Substitutions in a minibinder against Roseimicrobium thioredoxin

An arginine stands out on a loop of this target, offering a charged tip for acidic partners and a long stem for nonpolar ones. The target is thioredoxin from Roseimicrobium, and the binder is a helical protein of 76 residues. All complexes here are computed models, and all binding outcomes are predictions drawn from them.

Target sequence: MITITDANFEAEVSDSSLPVIVDVWGDHCGSCRAMEPVLKQIATEREGQLKLCKLNLYDAPATGLRFNIRALPTFLFFKEGELVGRHSGTISKDGLLRVGGLL

Starting binder: GEEESEEEFEEKAFEYGFLYYLLRKYEKNEDKKDEYLKRKAFSLYKRFLRLIRSGASREEIDAAADAILEVLKKLA

Here is the predicted structure of the unmutated complex.
């Protein structure tokens, strides 16, 4: 998974030719840790079809504020540089993919 | 639910920890315009915490969080 910062968000997310899932997480977030296996499974199953990124909210507060991140974890879905879906909290693999229009 | 345990309250408050982080970050600004906005943001945060403690719906809690974020954007 690619690490996103305030500095590379445009290059890695906005300019991506693939659909992007951004996992917005933070230190000491048990729910974020609980989602890690789900994201690893998606990464394996959708290799080359999806770009999976992670963003530590407390290391990228400008981006967090830009996208109105209320709570952790939050998953943002981008297609052709546009935000097309979002979900906050834990969710099943299929549920997460469905939110992003990827199922 | 109307009856939130202390443990459930703390879990929800932790999920929204970014709001508190930003409030603390901007608390240290010394601009007088920022003082009004800081007080408004803190007041909204107290209301947000009361909504969580009272077992408000996710929709109500998120709306309160959005109100805080709008003030915080003006402080950024």
């Amino acid at each position: 998974m690619i690490t996103i910062t305030d500095a590379n968000f445009e290059a890695e997310v906005s300019d991506s030719s693939l659909p992007v899932i951004v996992d917005v997480w933070g230190d000491h977030c048990g729910s974020c840790r609980a989602m890690e296996p789900v994201l690893k499974q998606i990464a394996t199953e959708r290799e080359g079809q999806l770009k999976l990124c992670k963003l530590n909210l407390y290391d990228a507060p400008a981006t967090g504020l830009r996208f109105n991140i209320r709570a952790l974890p939050t998953f943002l879905f981008f297609k052709e540089g546009e935000l097309v879906g979002r979900h906050s909290g834990t969710i099943s693999k299929d549920g997460l993919l469905r939110v992003g229009g990827l199922l | 639910g109307e009856e939130e345990s202390e443990e459930e309250f703390e879990e929800k408050a932790f999920e929204y920890g970014f709001l508190y982080y930003l409030l603390r970050k901007y608390e240290k600004n010394e601009d007088k315009k920022d003082e009004y906005l800081k007080r408004k943001a803190f007041s909204l945060y107290k209301r947000f915490l009361r909504l969580i403690r009272s077992g408000a719906s996710r929709e109500e809690i998120d709306a309160a969080a959005d109100a805080i974020l709008e003030v915080l954007k003006k402080l950024a």

The binder's first and third helices face the site, which includes the target's Arg70 and a helical patch spanning its Leu57 to Leu65. Each candidate is built on the current lead, initially the starting binder, and compared with it.

Candidate 1. The binder's Phe14 goes to Thr and Lys73 to Asp. Phe14 rests against the target's His28, while Lys73 lies on its Leu65 and hydrogen-bonds to its Asn68. In the model, these substitutions render the binder less sticky toward the target. Both new side chains only graze their partners and the Asn68 bond disappears, though the binder's Glu15 gains one to the target's Ser31. The shorter residues probably lack reach, and the lead stands.

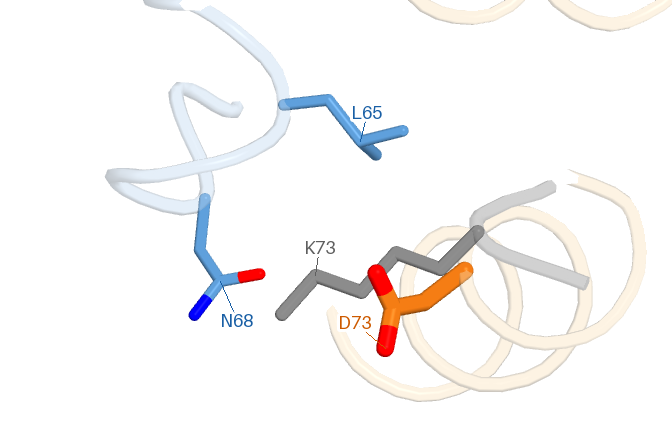
Lys73 to Asp beside the target's Leu65 and Asn68, with the old side chain gray, the new one orange and target residues blue. Here and below, any dashes link polar atoms that lie close in one sampled model; the description keeps to bonds found in a majority of the models.

Candidate 2. The binder's Phe18 goes to Asp and Tyr21 to Val. Phe18 sits among the target's Leu57, Tyr58, Pro61 and Gly64, with a backbone hydrogen bond to Tyr58, which Tyr21 also leans on. The predicted verdict is strongly destabilizing for binding. No reliable bound arrangement emerges. Removing both rings and offering a charge to a largely nonpolar patch is the likely cause, although the two effects cannot be separated.

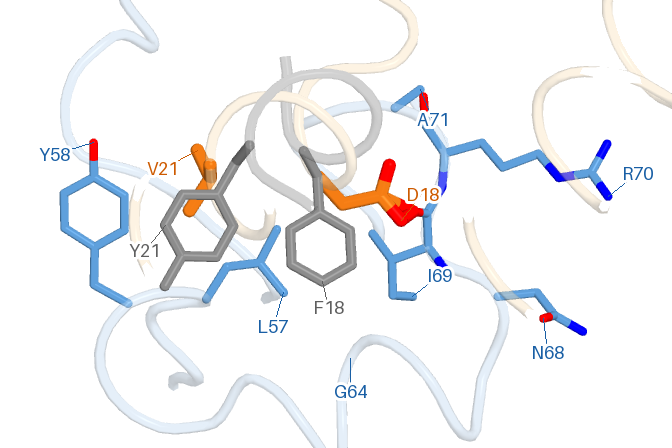
Phe18 to Asp and Tyr21 to Val, with target residues including Leu57, Tyr58 and Gly64.

Candidate 3. The binder's Glu15 goes to Tyr, Tyr26 to Phe and Leu69 to Ile. Glu15 shares a main-chain hydrogen bond with the target's Leu72, Tyr26 has no lasting contact, and Leu69 meets the target's Asn68. Introduce these and the prediction is a steep decline in binding. The placement of the binder becomes uncertain. A backbone bond needs no particular side chain, but a bulky ring might disturb its geometry, and isoleucine may suit the third helix less well.

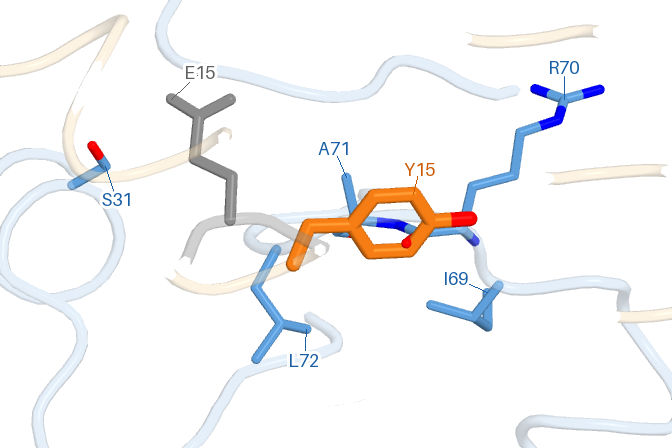
Glu15 to Tyr, laid onto the lead's pose, near the target's Ser31, Ala71 and Leu72.

Candidate 4. The binder's Leu19 goes to Ala, Leu22 to Ser and Glu70 to Arg. All touch the target lightly: Leu19 at Arg70, Leu22 at Pro61 and Leu65, and Glu70 at Asn68. Predicted affinity for this variant falls sharply. The model finds no convincing complex. The leucines may supply more nonpolar support than their light contacts suggest, though the charge reversal could also contribute.

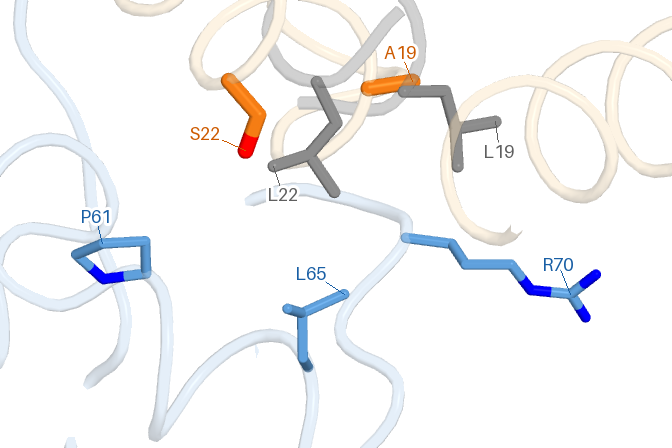
Leu22 to Ser and Leu19 to Ala, with the target's Pro61, Leu65 and Arg70.

Candidate 5. The binder's Glu15 goes to Leu, and Leu22 and Lys73 both go to Ile. On the target, Glu15 bonds to the Leu72 backbone, Leu22 brushes Pro61 and Leu65, and Lys73 engages Leu65 and Asn68. In this variant, the modeled bond with the target is far weaker than in the current lead. No dependable pose results. Isoleucine cannot reproduce the lysine's side-chain hydrogen bond, and branching near the backbone may unsettle both helices, but no single cause is isolated.

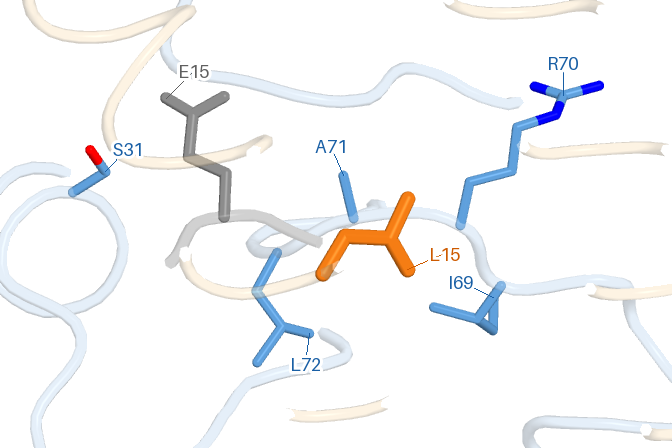
Glu15 to Leu, superimposed on the lead's pose, near the target's Ser31, Ala71 and Leu72.

Candidate 6. The binder's Tyr16 goes to Met and Asp62 to Ser. Tyr16 lies against the target's Arg70 and Ala71, and Asp62 forms a salt bridge with that arginine. The pair is predicted to leave the binder much less sticky. Its position on the target is unresolved. Arginine pairs well with aromatic rings and carboxylates, so losing both at once plausibly loosens the hold on this loop.

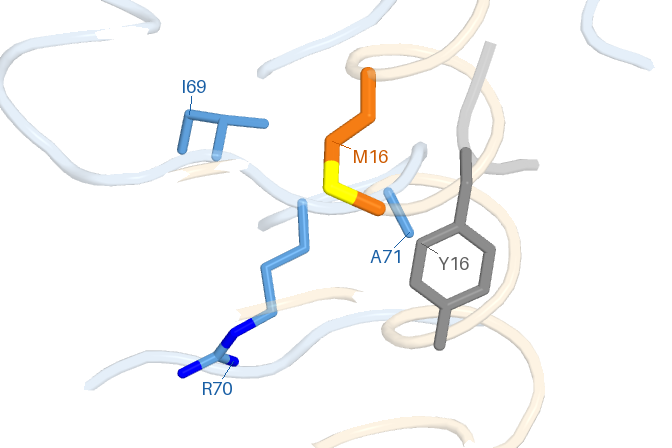
Tyr16 to Met, laid onto the lead's pose, beside the target's Ile69, Arg70 and Ala71.

Candidate 7. The binder's Lys33 goes to Arg, at a second-helix position with no persistent target contact. The computed verdict is destabilizing for binding. Arginine keeps the charge and makes no lasting contact either, so the interface does not explain the loss. The starting binder remains the lead.

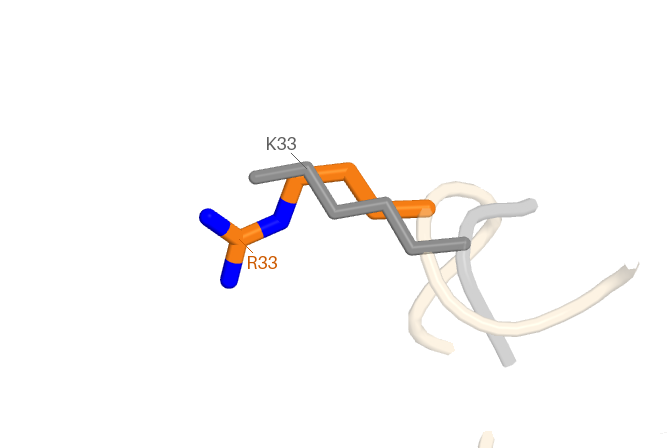
Lys33 to Arg, with no target residue near enough to draw.

Candidate 8. The binder's Phe14 goes to Glu and Leu72 to Phe. Phe14 rests on the target's His28, and Leu72 skims its Leu65. Make both substitutions and the model returns an improvement in binding. Glu14 keeps the His28 contact, while Phe72 still only skims Leu65. Glutamate may be a good polar partner for histidine, and the ring may add packing, but neither can take sole credit. This becomes the current lead.

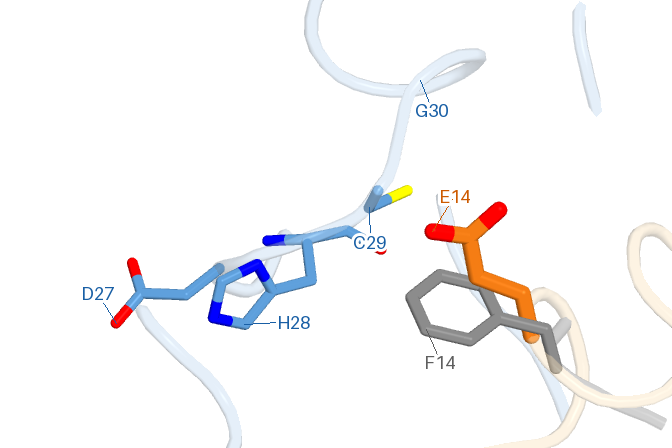
Phe14 to Glu beside the target's Asp27, His28, Cys29 and Gly30.

Candidate 9. The binder's Tyr21, Asp62 and Phe72 all go to Trp. In the current lead, Tyr21 covers the target's Tyr58 and Pro61, Asp62 abuts its Arg70, and Phe72 grazes its Leu65. Predicted affinity goes down steeply. The complex no longer settles into a credible arrangement. The large indole rings probably crowd the interface, and an acid beside the arginine is lost too.

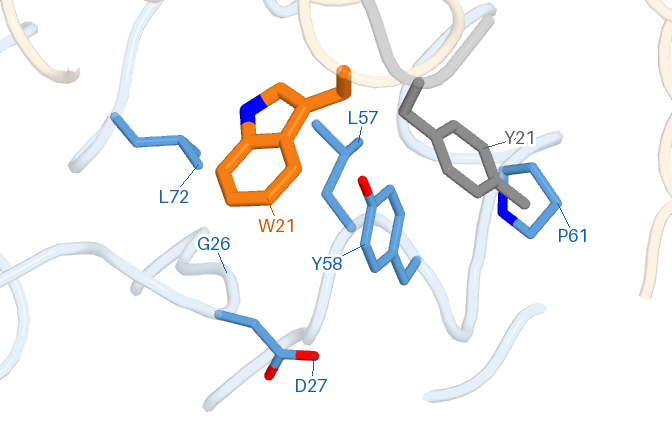
Tyr21 to Trp, with target residues including Leu57, Tyr58 and Pro61.

Candidate 10. The binder's Glu14, which contacts the target's His28, goes to Pro. The variant's computed bond with the target is weaker than the current lead's. Pro14 has no steady target contact. Like threonine earlier, it may be too short to engage the histidine, and proline could also distort the helix just before Glu15.

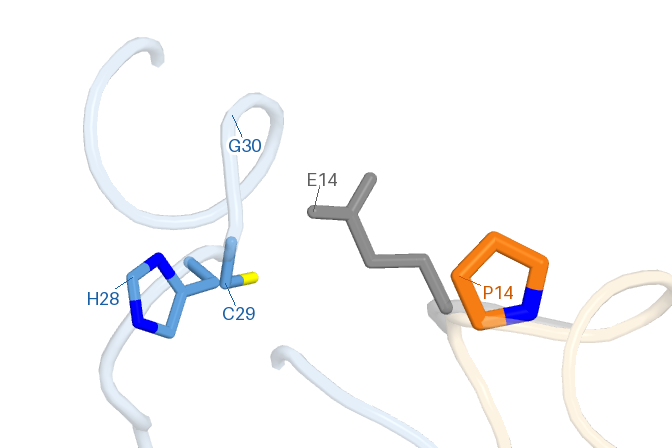
Glu14 to Pro near the target's His28, Cys29 and Gly30.

Candidate 11. The binder's Arg24 goes to Lys, at a first-helix position that does not regularly meet the target. In the model, this makes the binder about as sticky as before. Lysine also stays clear and preserves the charge, which probably explains the tolerance. The substitution is not kept.

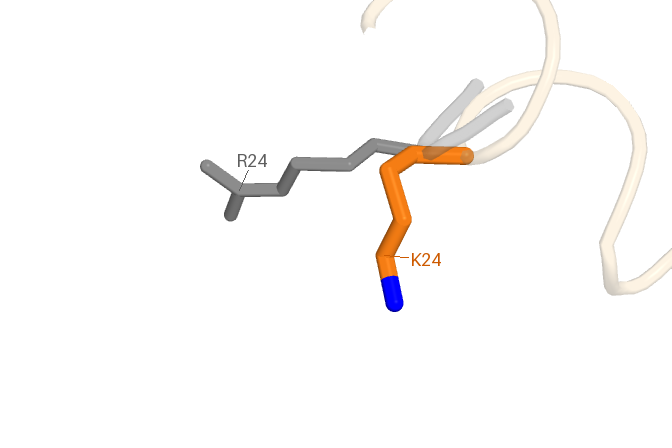
Arg24 to Lys, with no target residue close enough to show.

Candidate 12. The binder's Glu4 goes to Val, Glu8 to Lys and Asp34 to Ala. They sit in the opening loop, first helix and second helix respectively, none in steady contact with the target. The predicted verdict is stabilizing for binding. The replacements make no lasting contacts either, leaving the gain unexplained at the interface. Reduced negative charge on an acid-rich binder is one possible reason. All three enter the current lead.

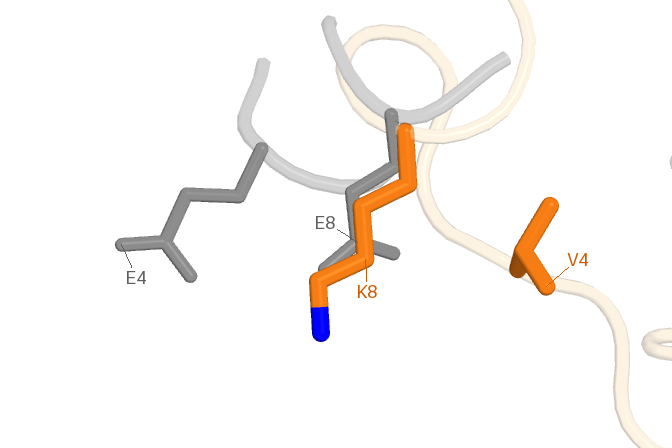
Glu4 to Val and Glu8 to Lys, with the old binder laid onto the new pose and no target residue in range.

Candidate 13. The binder's Phe42 goes to Ala, at a second-helix position without sustained target contact. Introduce it and essentially no shift in binding is predicted. Alanine is likewise out of contact, so the ring seems unnecessary for the modeled interface. The lead keeps Phe42.

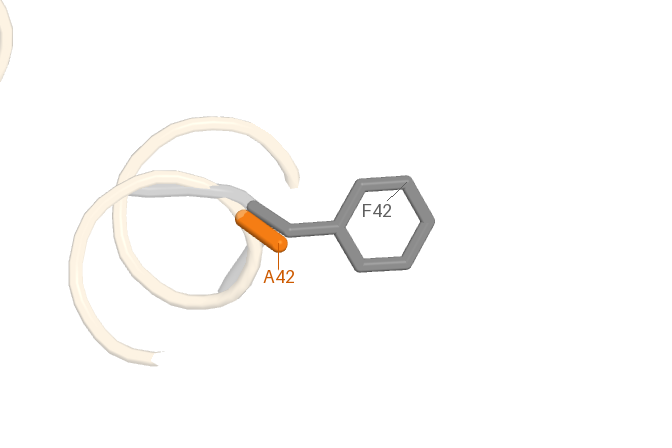
Phe42 to Ala, with no target residue near enough to draw.

Candidate 14. The binder's Tyr36, also on the second helix and without a regular target partner, goes to Arg. Predicted affinity stays about the same. The new charge finds no partner on the target, presumably because it is too distant, and is not carried forward.

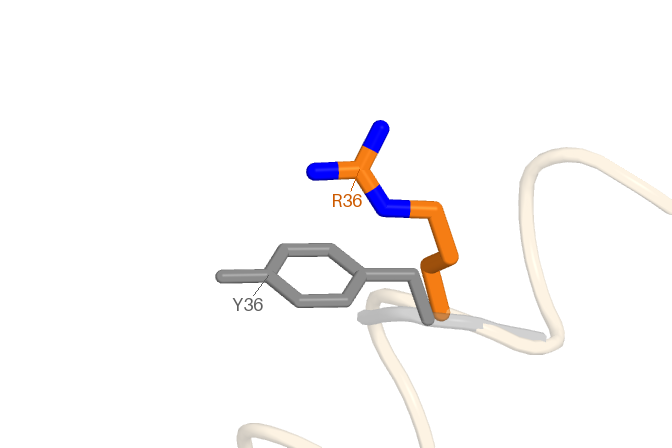
Tyr36 to Arg, with no target residue within drawing range.

Candidate 15. The binder's Asp66 goes to Tyr, Glu70 to Ile and Phe72 to Leu. Asp66 forms a salt bridge with the target's Arg70, Glu70 brushes its Asn68, and Phe72 now presses on its Leu65. This variant's expected hold on the target is weaker than the current lead's. Tyr66 lies against Asn68 and Arg70 without the salt bridge, while Ile70 and Leu72 drop out of contact. The binder's Lys73 gains a hydrogen bond to the Leu65 backbone, but its Phe18 leaves the target's Gly64 and its Asp62 leaves Arg70. The new contacts apparently cannot repay the lost charge pairing and packing.

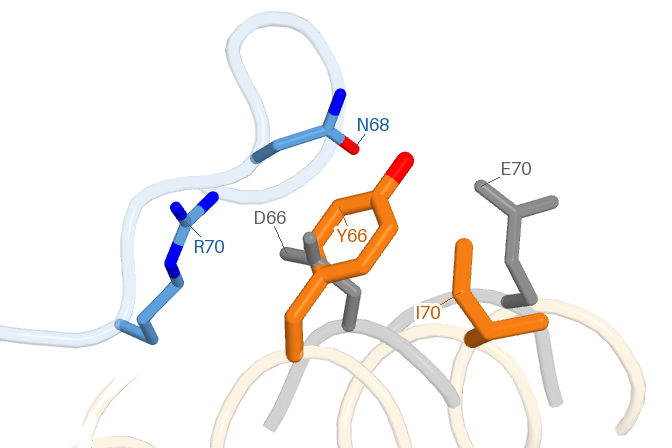
Asp66 to Tyr and Glu70 to Ile beside the target's Asn68 and Arg70.

Candidate 16. The binder's Leu19, which only grazes the target's Arg70, goes to Met. The model renders this binder stickier toward the target. Met19 settles against Arg70, while the binder's Leu69 gives up a contact with it. A longer, unbranched side chain probably follows the arginine's stem more closely than leucine does. The substitution is kept.

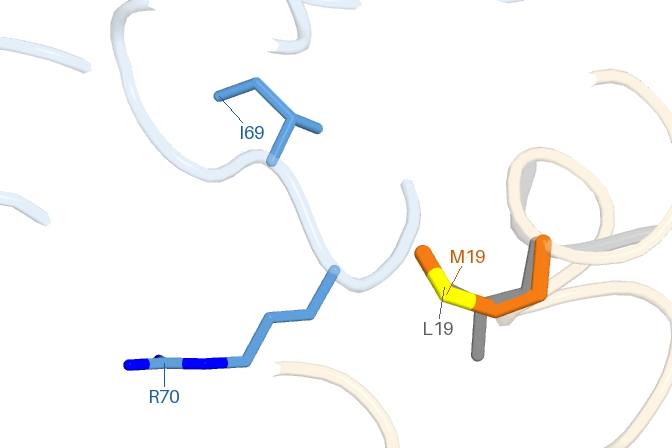
Leu19 to Met beside the target's Ile69 and Arg70.

Candidate 16 is the best design overall, with a confidently modeled interface and predicted binding far better than at the start. It carries Glu4 to Val, Glu8 to Lys, Phe14 to Glu, Leu19 to Met, Asp34 to Ala and Leu72 to Phe.

Final binder: GEEVSEEKFEEKAEEYGFMYYLLRKYEKNEDKKAEYLKRKAFSLYKRFLRLIRSGASREEIDAAADAILEVFKKLA

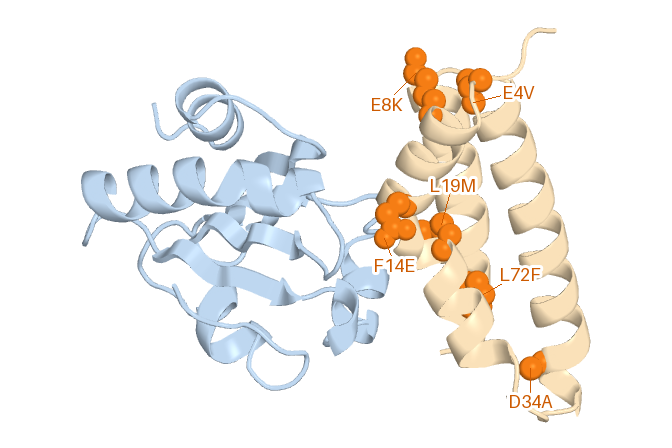
The final complex, with the target pale blue, the binder pale orange and side chains that differ from the start as orange spheres.

The predictions favor surrounding the target's Arg70 with mixed chemistry: the binder's aromatic Tyr16, flexible Met19, small Ala65, and acidic Asp62 and Asp66, the last forming a salt bridge. Against the target's helical patch, they favor the binder's Phe18 and Tyr21 rings, with Leu22 on the target's Leu65. The binder's Leu69 and long, polar Lys73 attend the target's Asn68, and its Glu15 holds the backbone bond to the target's Leu72. Of these, only the methionine is tested alone.

At the edge, Glu14 and Phe72 are favored as a pair, though neither is a firm contact in the final model. The predictions argue against proline at binder position 14, and against combinations that strip rings or acids from the interface, replace Glu15 or Lys73, shrink its leucines or load it with tryptophan.